User: The target is an ASCH domain-containing protein from candidate-phyla bacteria.

Target sequence: MIHELKLQPAPFNAITAGTKGIECRLYDEKRQQIQLGDTLIFKRNPELEQTISAEVIGLLRYPTFSALFADFSPQMFGGESVEALEKLIYSFYSKEDEAKFGVLGIRIRLVD

Starting antibody Fv: VH: QVQLVQSGAEVKKPGASVKVSCKASGYSVEDAPINWVRQAPGQGLEWMGWINAAKGLTDYAQKVQGRVTMTADTSTSTAYMDLRSLRSDDTAVYYCARKIGPGSGNGMAVWGQGTTVTVSS VL: DIVMTQTPLSLSVTPGQPASISCKSSQSTLDLLDFKYFYWYLQKPGQPPQLLIYEISNRFSGVPDRFSGSGSGTDFTLKISRVEAEDVGIYYCMQKYLTTFTFGQGTKVEIK

Here is the predicted structure of the unmutated complex.
């Protein structure tokens, strides 16, 4: 299955450089459809002309984003620090979101 | 049902401080980030910042950075916005707002009734 | 700093006629965690703002189907297929970028 995602330049560049290897999401109904071997196509904002294809090679279940961030280096998520990642995520996501759905870490491998 | 009930109107002199409260009912103030948005008379909406009480995190708009502090008291389910060194151009209606429900990306779906702050000499 | 530019700044509409409001952002919205951080609000006279559209095109609960949102990148549109008297007020676009939120300057809609 193919899933398309739009990214800002910084996270897009981190995937291109091979430093961002995990994408994170709430484990909601839409994310529950993602399977190992699925293709993610990332498109670089705002032109959407540059793309990167990646294969889903791991699906990591966590109770919270903080728990996921604690198990990997921040660079794996495209962030400079756990503090920066948490501030970005929790500017929108709530304790209620994490309690309802949990978190999914999606490990990726670039494909040519 | 989530409700946000704000403190009453305030009249202040330039240089003073104001602390506006926003009490959450139906849910805890910890359940989602609380945003603060103000509106000067005859003007548009201006985002001031947010607090995520559950995680102890805040961020503020650049225009008010250094003059604003946002806090929460989880025992009373109340968020606060403290604006210091008031100027006449801080005269506005101040709103608190939050999203409703998990995982929806709903934006600011629940709004307080607003608190009028008047700064005059 | 992100600038959100709405056009027109005001419009007068004969009841039953369509209306269209444009919002252009100086920065493309971030497609993080499969959310599209673009929203429309209506502020009726004497009331707090109310959410109309979230994630570019989704109507919030209770919003009539005569309201529709569209757009991508930096260009977004709110359409009202048939303006009614209750639609009078000021319409604001809003974007979340990273940890911050920015409103457009507003579009006043009134009945002619």
């Amino acid at each position: 299955m193919i899933h398309e995602l739009k990214l800002q330049p910084a996270p897009f560049n981190a995937i291109t450089a091979g430093t961002k290897g995990i994408e994170c999401r709430l484990y909601d109904e839409k994310r529950q459809q993602i399977q190992l071997g699925d293709t993610l196509i990332f498109k670089r904002n705002p032109e959407l002309e540059q793309t990167i294809s990646a294969e889903v090679i791991g699906l990591l279940r966590y109770p919270t984003f903080s728990a996921l961030f604690a198990d990997f280096s921040p660079q794996m998520f495209g962030g400079e620090s756990v503090e920066a990642l948490e501030k970005l995520i929790y500017s929108f996501y709530s304790k209620e979101d994490e309690a309802k759905f949990g978190v999914l870490g999606i490990r990726i491998r670039l494909v040519d | 049902q989530v409700q946000l009930v704000q403190s009453g109107a305030e009249v202040k002199k330039p240089g003073a401080s104001v602390k506006v409260s926003c009490k959450a009912s139906g849910y805890s103030v910890e359940d989602a980030p609380i945003n603060w948005v103000r509106q000067a008379p005859g003007q548009g909406l201006e985002w001031m910042g947010w607090i995520n009480a559950a995680k102890g995190l805040t961020d503020y708009a650049q225009k008010v950075q250094g003059r604003v502090t946002m806090t929460a008291d989880t025992s009373t389910s109340t968020a606060y916005m403290d604006l210091r060194s008031l100027r006449s151009d801080d005269t506005a209606v101040y709103y608190c707002a939050r999203k409703i429900g998990p995982g929806s990306g709903n934006g600011m779906a629940v709004w307080g009734q607003g608190t009028t702050v008047t700064v005059s000499s | 700093d992100i600038v959100m530019t709405q056009t027109p700044l005001s419009l007068s509409v004969t009841p039953g006629q369509p209306a269209s409001i444009s919002c252009k952002s100086s920065q493309s919205t971030l497609d993080l965690l499969d959310f599209k951080y673009f929203y429309w609000y209506l502020q009726k006279p004497g009331q707090p703002p109310q959410l109309l559209i979230y994630e570019i095109s989704n109507r919030f609960s209770g919003v009539p189907d005569r309201f529709s949102g569209s757009g991508s990148g930096t260009d977004f549109t709110l359409k009202i297929s048939r303006v009614e008297a209750e639609d009078v007020g000021i319409y604001y676009c809003m974007q979340k970028y990273l940890t911050t939120f920015t409103f457009g300057q507003g579009t006043k809609v009134e009945i002619k």

Expert: Every structure and binding outcome here is predicted rather than measured.

User: Numbering each chain sequentially, what do light D31E and L33F do together?

Expert: This mutant is superior by the score and becomes the reference. Light Asp31 has no stable partner, whereas the longer glutamate forms a salt bridge with target Lys6. Light Phe33 keeps leucine's contacts with target Ile89 and Tyr93 and trades Cys24 for Arg25 and Phe92. Extra reach and aromatic packing may both help, but the pose also shifts, and neither swap can be credited alone.

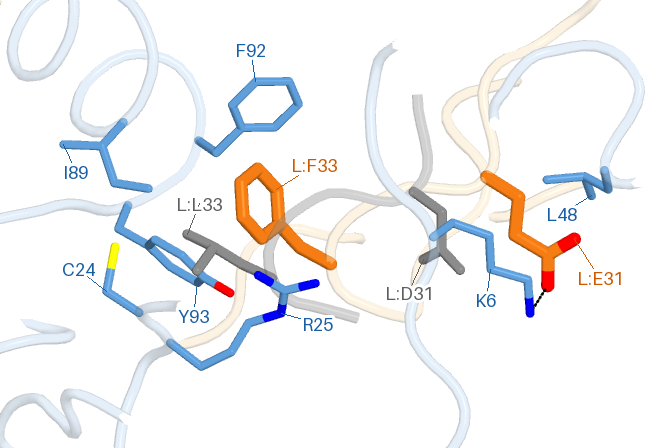
Light D31E and L33F near target Lys6, Arg25, Ile89, Phe92 and Tyr93, with old side chains gray, new ones orange and target residues blue. The close-ups each come from a single predicted structure, whose polar contacts are dashed; a bond that most other predictions lack is treated as absent in the text.

User: What about heavy K99H?

Expert: It brings a large predicted loss. Heavy Lys99 pairs with target Glu96 and Asp97, while the mutant cannot be placed reliably. Histidine, shorter and mostly neutral, probably serves this acidic patch poorly.

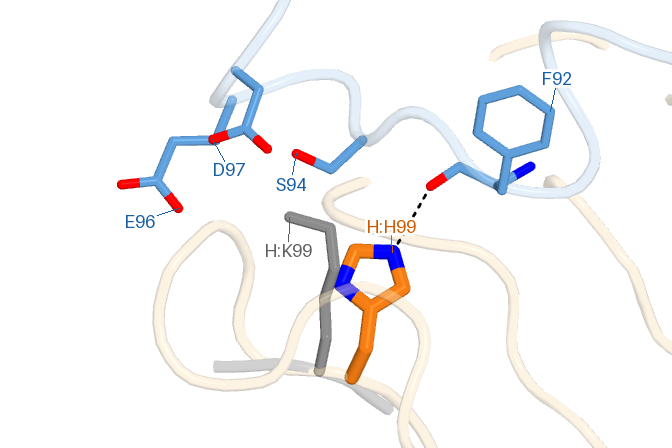
Heavy K99H near target Glu96 and Asp97.

User: And heavy A54P with R98F?

Expert: The pair is far inferior by the score. In the reference, heavy Ala54 rests against target Lys95 and heavy Arg98 bridges to target Glu96. The mutant's pose is uncertain, so proline's backbone constraint and the missing charge are only possible causes.

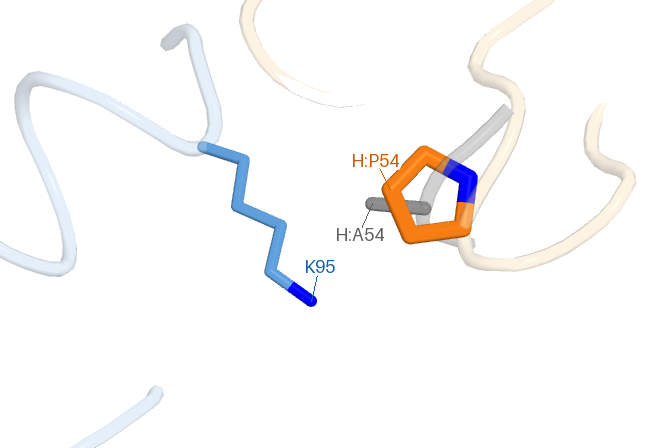
Heavy A54P beside target Lys95.

User: What if those swaps are heavy A54V and R98Y?

Expert: Again the predicted loss is large, with no dependable pose. Both pairs replace the small residue beside target Lys95 and remove the charged partner of target Glu96, so the two effects remain entangled.

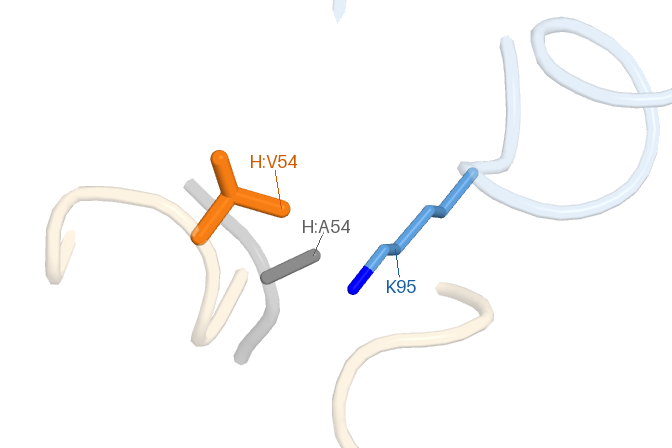
Heavy A54V beside target Lys95.

User: How does heavy D31Y fare?

Expert: By the score, it is far inferior. Heavy Asp31 packs against target Glu96 and shares a backbone hydrogen bond with it, despite their like charges. Tyrosine keeps only the bond to target Ser94, and the salt bridges of heavy Glu30 and Arg98 disappear. The bulky ring may unsettle this polar network.

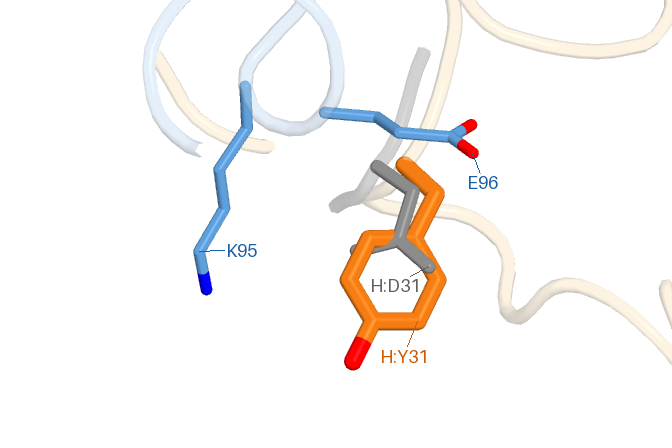
Heavy D31Y near target Lys95 and Glu96.

User: What happens with heavy K55S?

Expert: A large predicted loss follows. Heavy Lys55 lies against target Tyr90 and pairs with target Glu98. Serine presumably lacks the necessary reach and charge, though the mutant's placement is too uncertain to read contacts from.

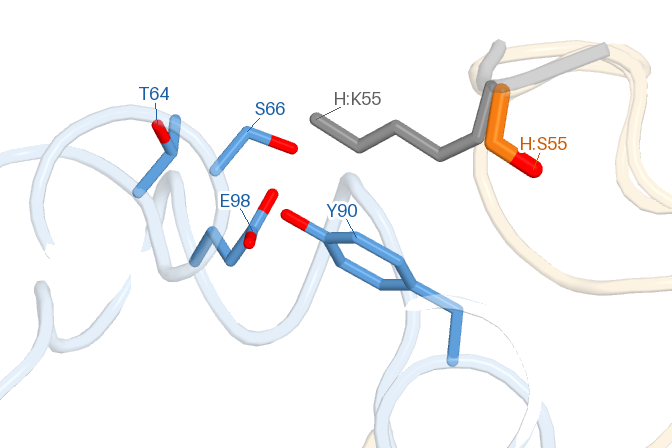
Heavy K55S laid onto the reference pose, near target Tyr90 and Glu98.

User: And heavy K55I with light E31Y?

Expert: This mutant is far inferior by the score and has no trustworthy pose. It removes the charged partners of target Glu98 and Lys6, and either swap could be responsible.

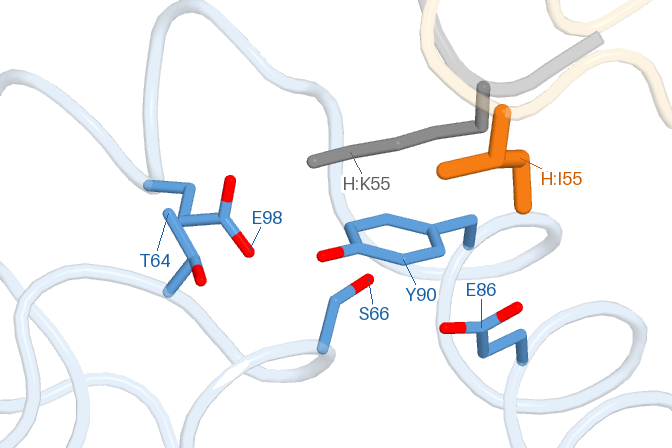
Heavy K55I near target Glu86, Tyr90 and Glu98.

User: What does light Y97I do?

Expert: The prediction is essentially unchanged, so the reference keeps tyrosine. Light Tyr97 only grazes target Gln8, and isoleucine makes no lasting contact, suggesting that this position contributes little.

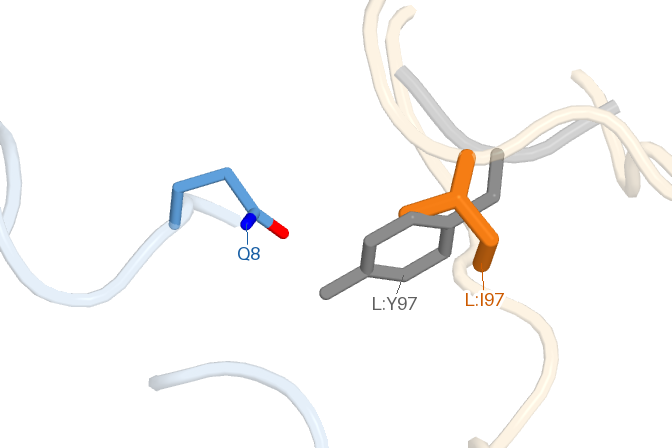
Light Y97I near target Gln8.

User: How about heavy P33I?

Expert: It gives a large predicted gain and joins the reference. Heavy Pro33 merely brushes target Tyr90 and Ser94, whereas isoleucine packs against target Ser91, Tyr93 and Ser94. Heavy Asn52 also regains a hydrogen bond to the backbone of target Tyr93. The branched side chain probably fills space that proline leaves open.

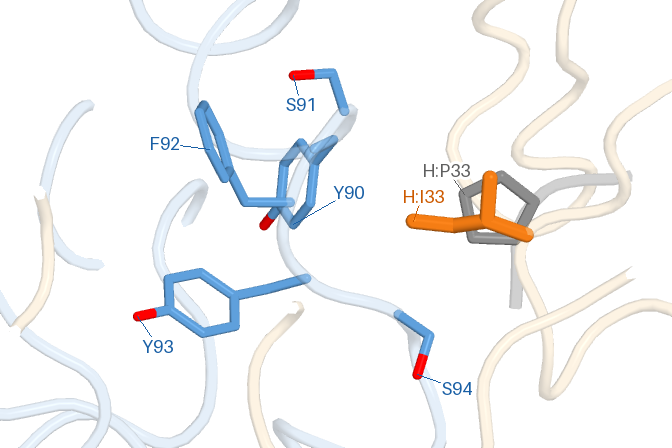
Heavy P33I beside target Tyr90 through Ser94.

User: And light Y37S?

Expert: The mutant is superior by the score, so this swap is carried forward too. Light Tyr37 packs against target Phe92, which serine hardly reaches. However, heavy Asn106 now meets that phenylalanine and heavy Lys99 hydrogen-bonds to its backbone. Removing the ring may let the heavy-chain loop settle closer.

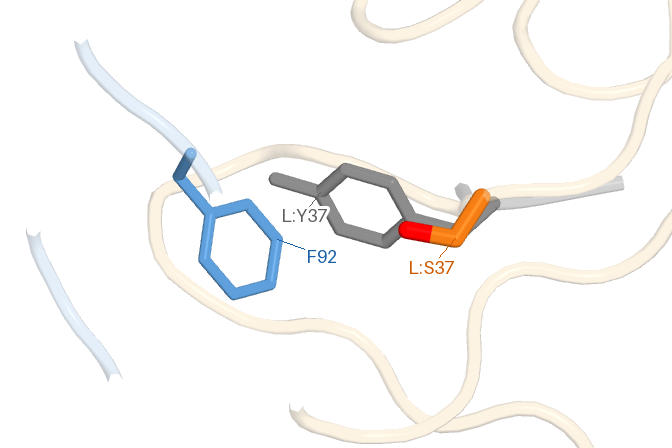
Light Y37S beside target Phe92.

User: What comes of heavy K55Y?

Expert: The result is a large predicted loss. Tyrosine retains the packing against target Tyr90 and adds target Lys95 and Glu98, but a hydrogen bond replaces the salt bridge to the latter. The extra contacts apparently cannot make up for lysine's charge or flexibility.

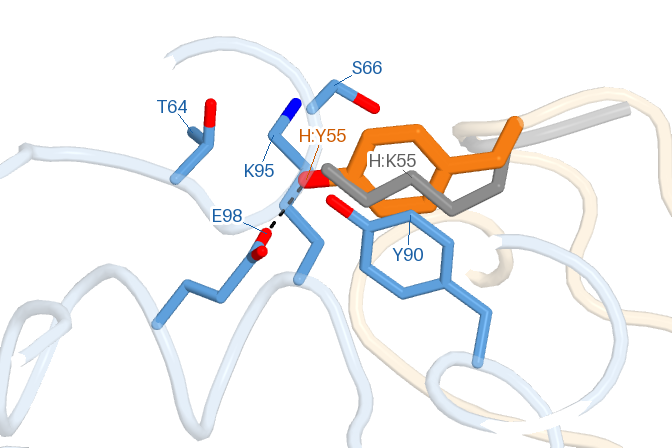
Heavy K55Y near target Tyr90, Lys95 and Glu98.

User: How does light L32I compare?

Expert: It is about level with the reference and is not kept. Light Leu32 touches target Gln8 and Phe92, while isoleucine holds only the latter. Heavy Pro102 gains packing as heavy Lys99 loses its hydrogen bond, so the changes may cancel.

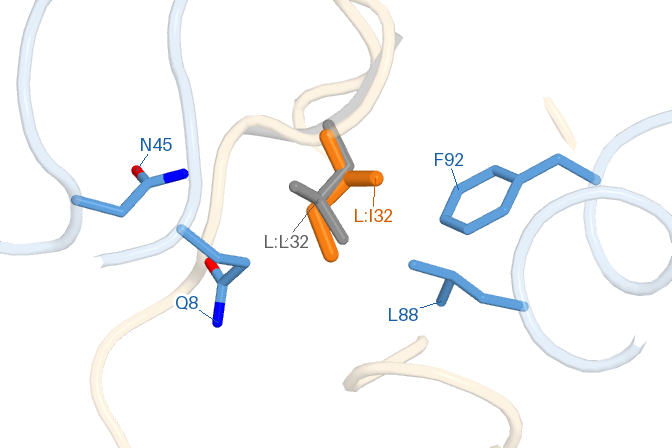
Light L32I near target Gln8 and Phe92.

User: And heavy L57I?

Expert: The score hardly moves, and leucine stays. Both side chains cover target Glu86 and Tyr90, with isoleucine adding target Lys87. Heavy Lys55 exchanges its salt bridge for a hydrogen bond to target Ser66, which suggests that the bridge alone does not explain that lysine's value.

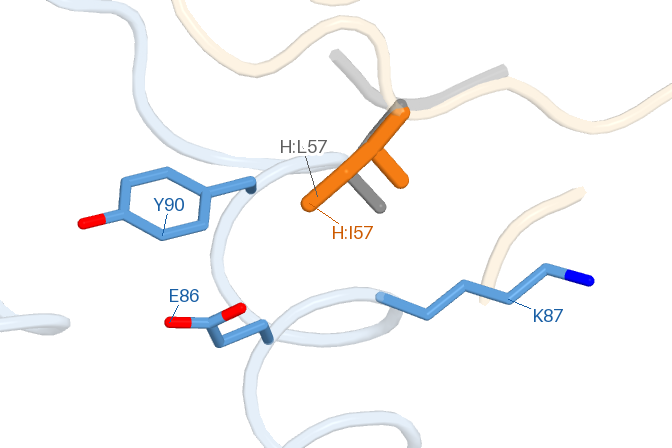
Heavy L57I near target Glu86, Lys87 and Tyr90.

User: What about light L32K?

Expert: It is far inferior by the score. Lysine gives up leucine's contacts with target Gln8 and Phe92, and neighboring light Glu31 loses hold of target Lys6 and Asn45. Since isoleucine is tolerated, a hydrophobic side chain here probably helps seat the loop.

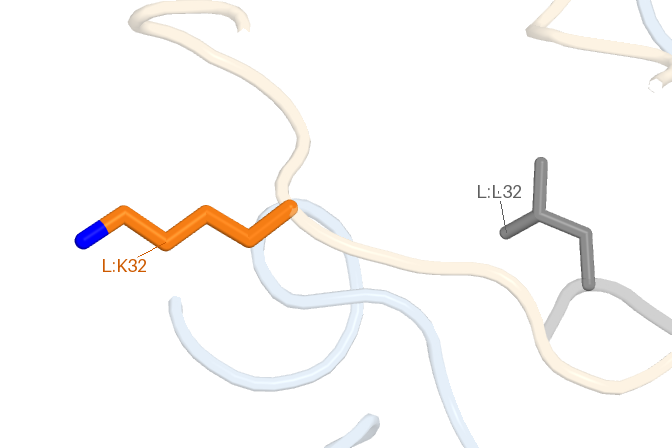
Light L32K, with the reference binder laid onto the mutant's pose.

User: How do light L30G and K96L fare together?

Expert: They produce a large predicted loss. Light Leu30 packs against target Gln8, Asn45 and Pro46, whereas glycine only skims the first two. Light Leu96 still meets target Phe92 but lacks lysine's packing and hydrogen bond with target Ser91. Either swap could account for the drop.

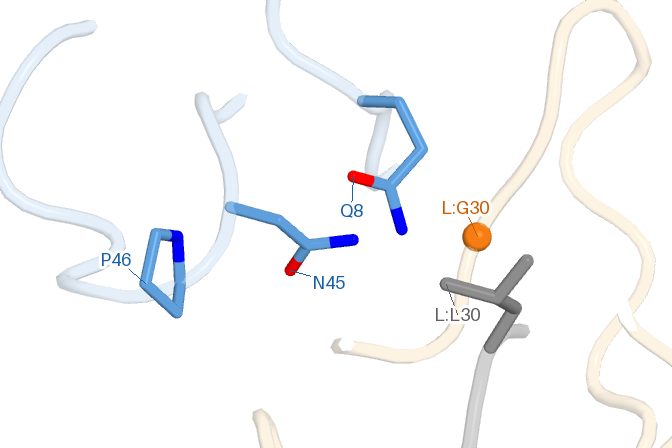
Light L30G near target Gln8, Asn45 and Pro46.

User: And light E31N with D34T?

Expert: By the score, this pair is far inferior. Light Glu31 bridges to target Lys6, and light Asp34 to target Arg25, Lys30 and Arg31. Asparagine just grazes target Pro11, while threonine touches target Leu7 and hydrogen-bonds to target Glu23 and Arg25. Neutral groups seem a poor match for this basic surface, though each swap's share is unknown.

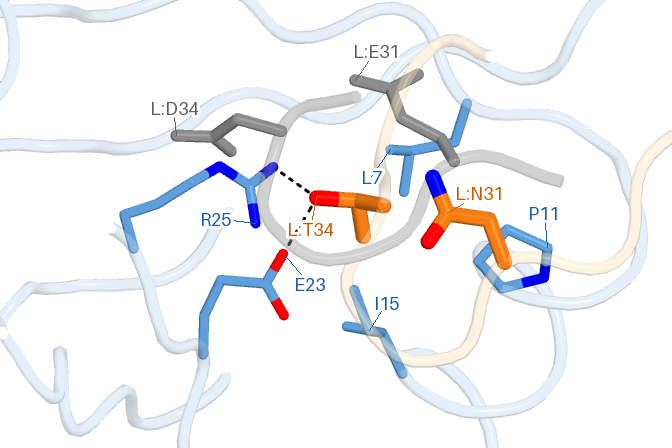
Light E31N and D34T near target Leu7, Pro11, Glu23 and Arg25, with the reference binder laid onto the mutant's pose.

User: What does light K96G do?

Expert: It causes a large predicted loss. Glycine loses the hydrogen bond to target Ser91 and the packing against target Ser91 and Phe92. As a lone swap, it indicates that light Lys96 matters in its own right, probably through those contacts.

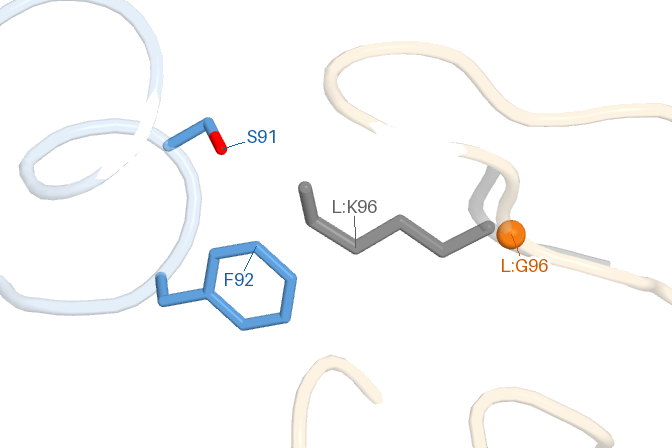
Light K96G near target Ser91 and Phe92.

User: Which design ranks highest overall?

Expert: The reference carrying heavy P33I and light D31E, L33F and Y37S. It is far superior to the start by the score, and its interface is confidently predicted.

Its sequence: VH: QVQLVQSGAEVKKPGASVKVSCKASGYSVEDAIINWVRQAPGQGLEWMGWINAAKGLTDYAQKVQGRVTMTADTSTSTAYMDLRSLRSDDTAVYYCARKIGPGSGNGMAVWGQGTTVTVSS VL: DIVMTQTPLSLSVTPGQPASISCKSSQSTLELFDFKSFYWYLQKPGQPPQLLIYEISNRFSGVPDRFSGSGSGTDFTLKISRVEAEDVGIYYCMQKYLTTFTFGQGTKVEIK

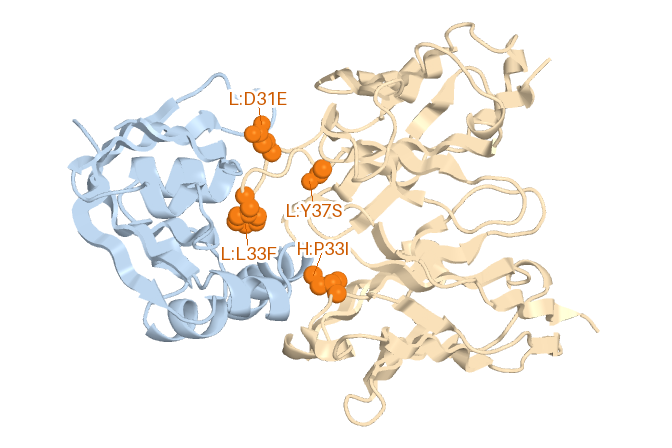
The whole complex, with the target pale blue, the binder pale orange and side chains that differ from the start as orange spheres.

User: What does this target want from a binder?

Expert: The predictions favor hydrophobic packing along target Leu88 to Ser94, from a branched heavy Ile33 and aromatic light Phe33 and Phe35, with light Lys96 hydrogen-bonding to target Ser91. Nearby, they prefer an aliphatic residue at light 32 and a small serine over tyrosine at light 37.

Around that core they favor complementary charges: light Glu31 and Asp34 facing target Lys6, Arg25, Lys30 and Arg31, and heavy Arg98, Lys99 and Lys55 facing target Glu96, Asp97 and Glu98. Isoleucine is tolerated at heavy 57 and light 97. The predictions argue against neutralizing those charged positions, putting a bulky ring at heavy 31 or lysine at light 32, and stripping the side chain from light 96.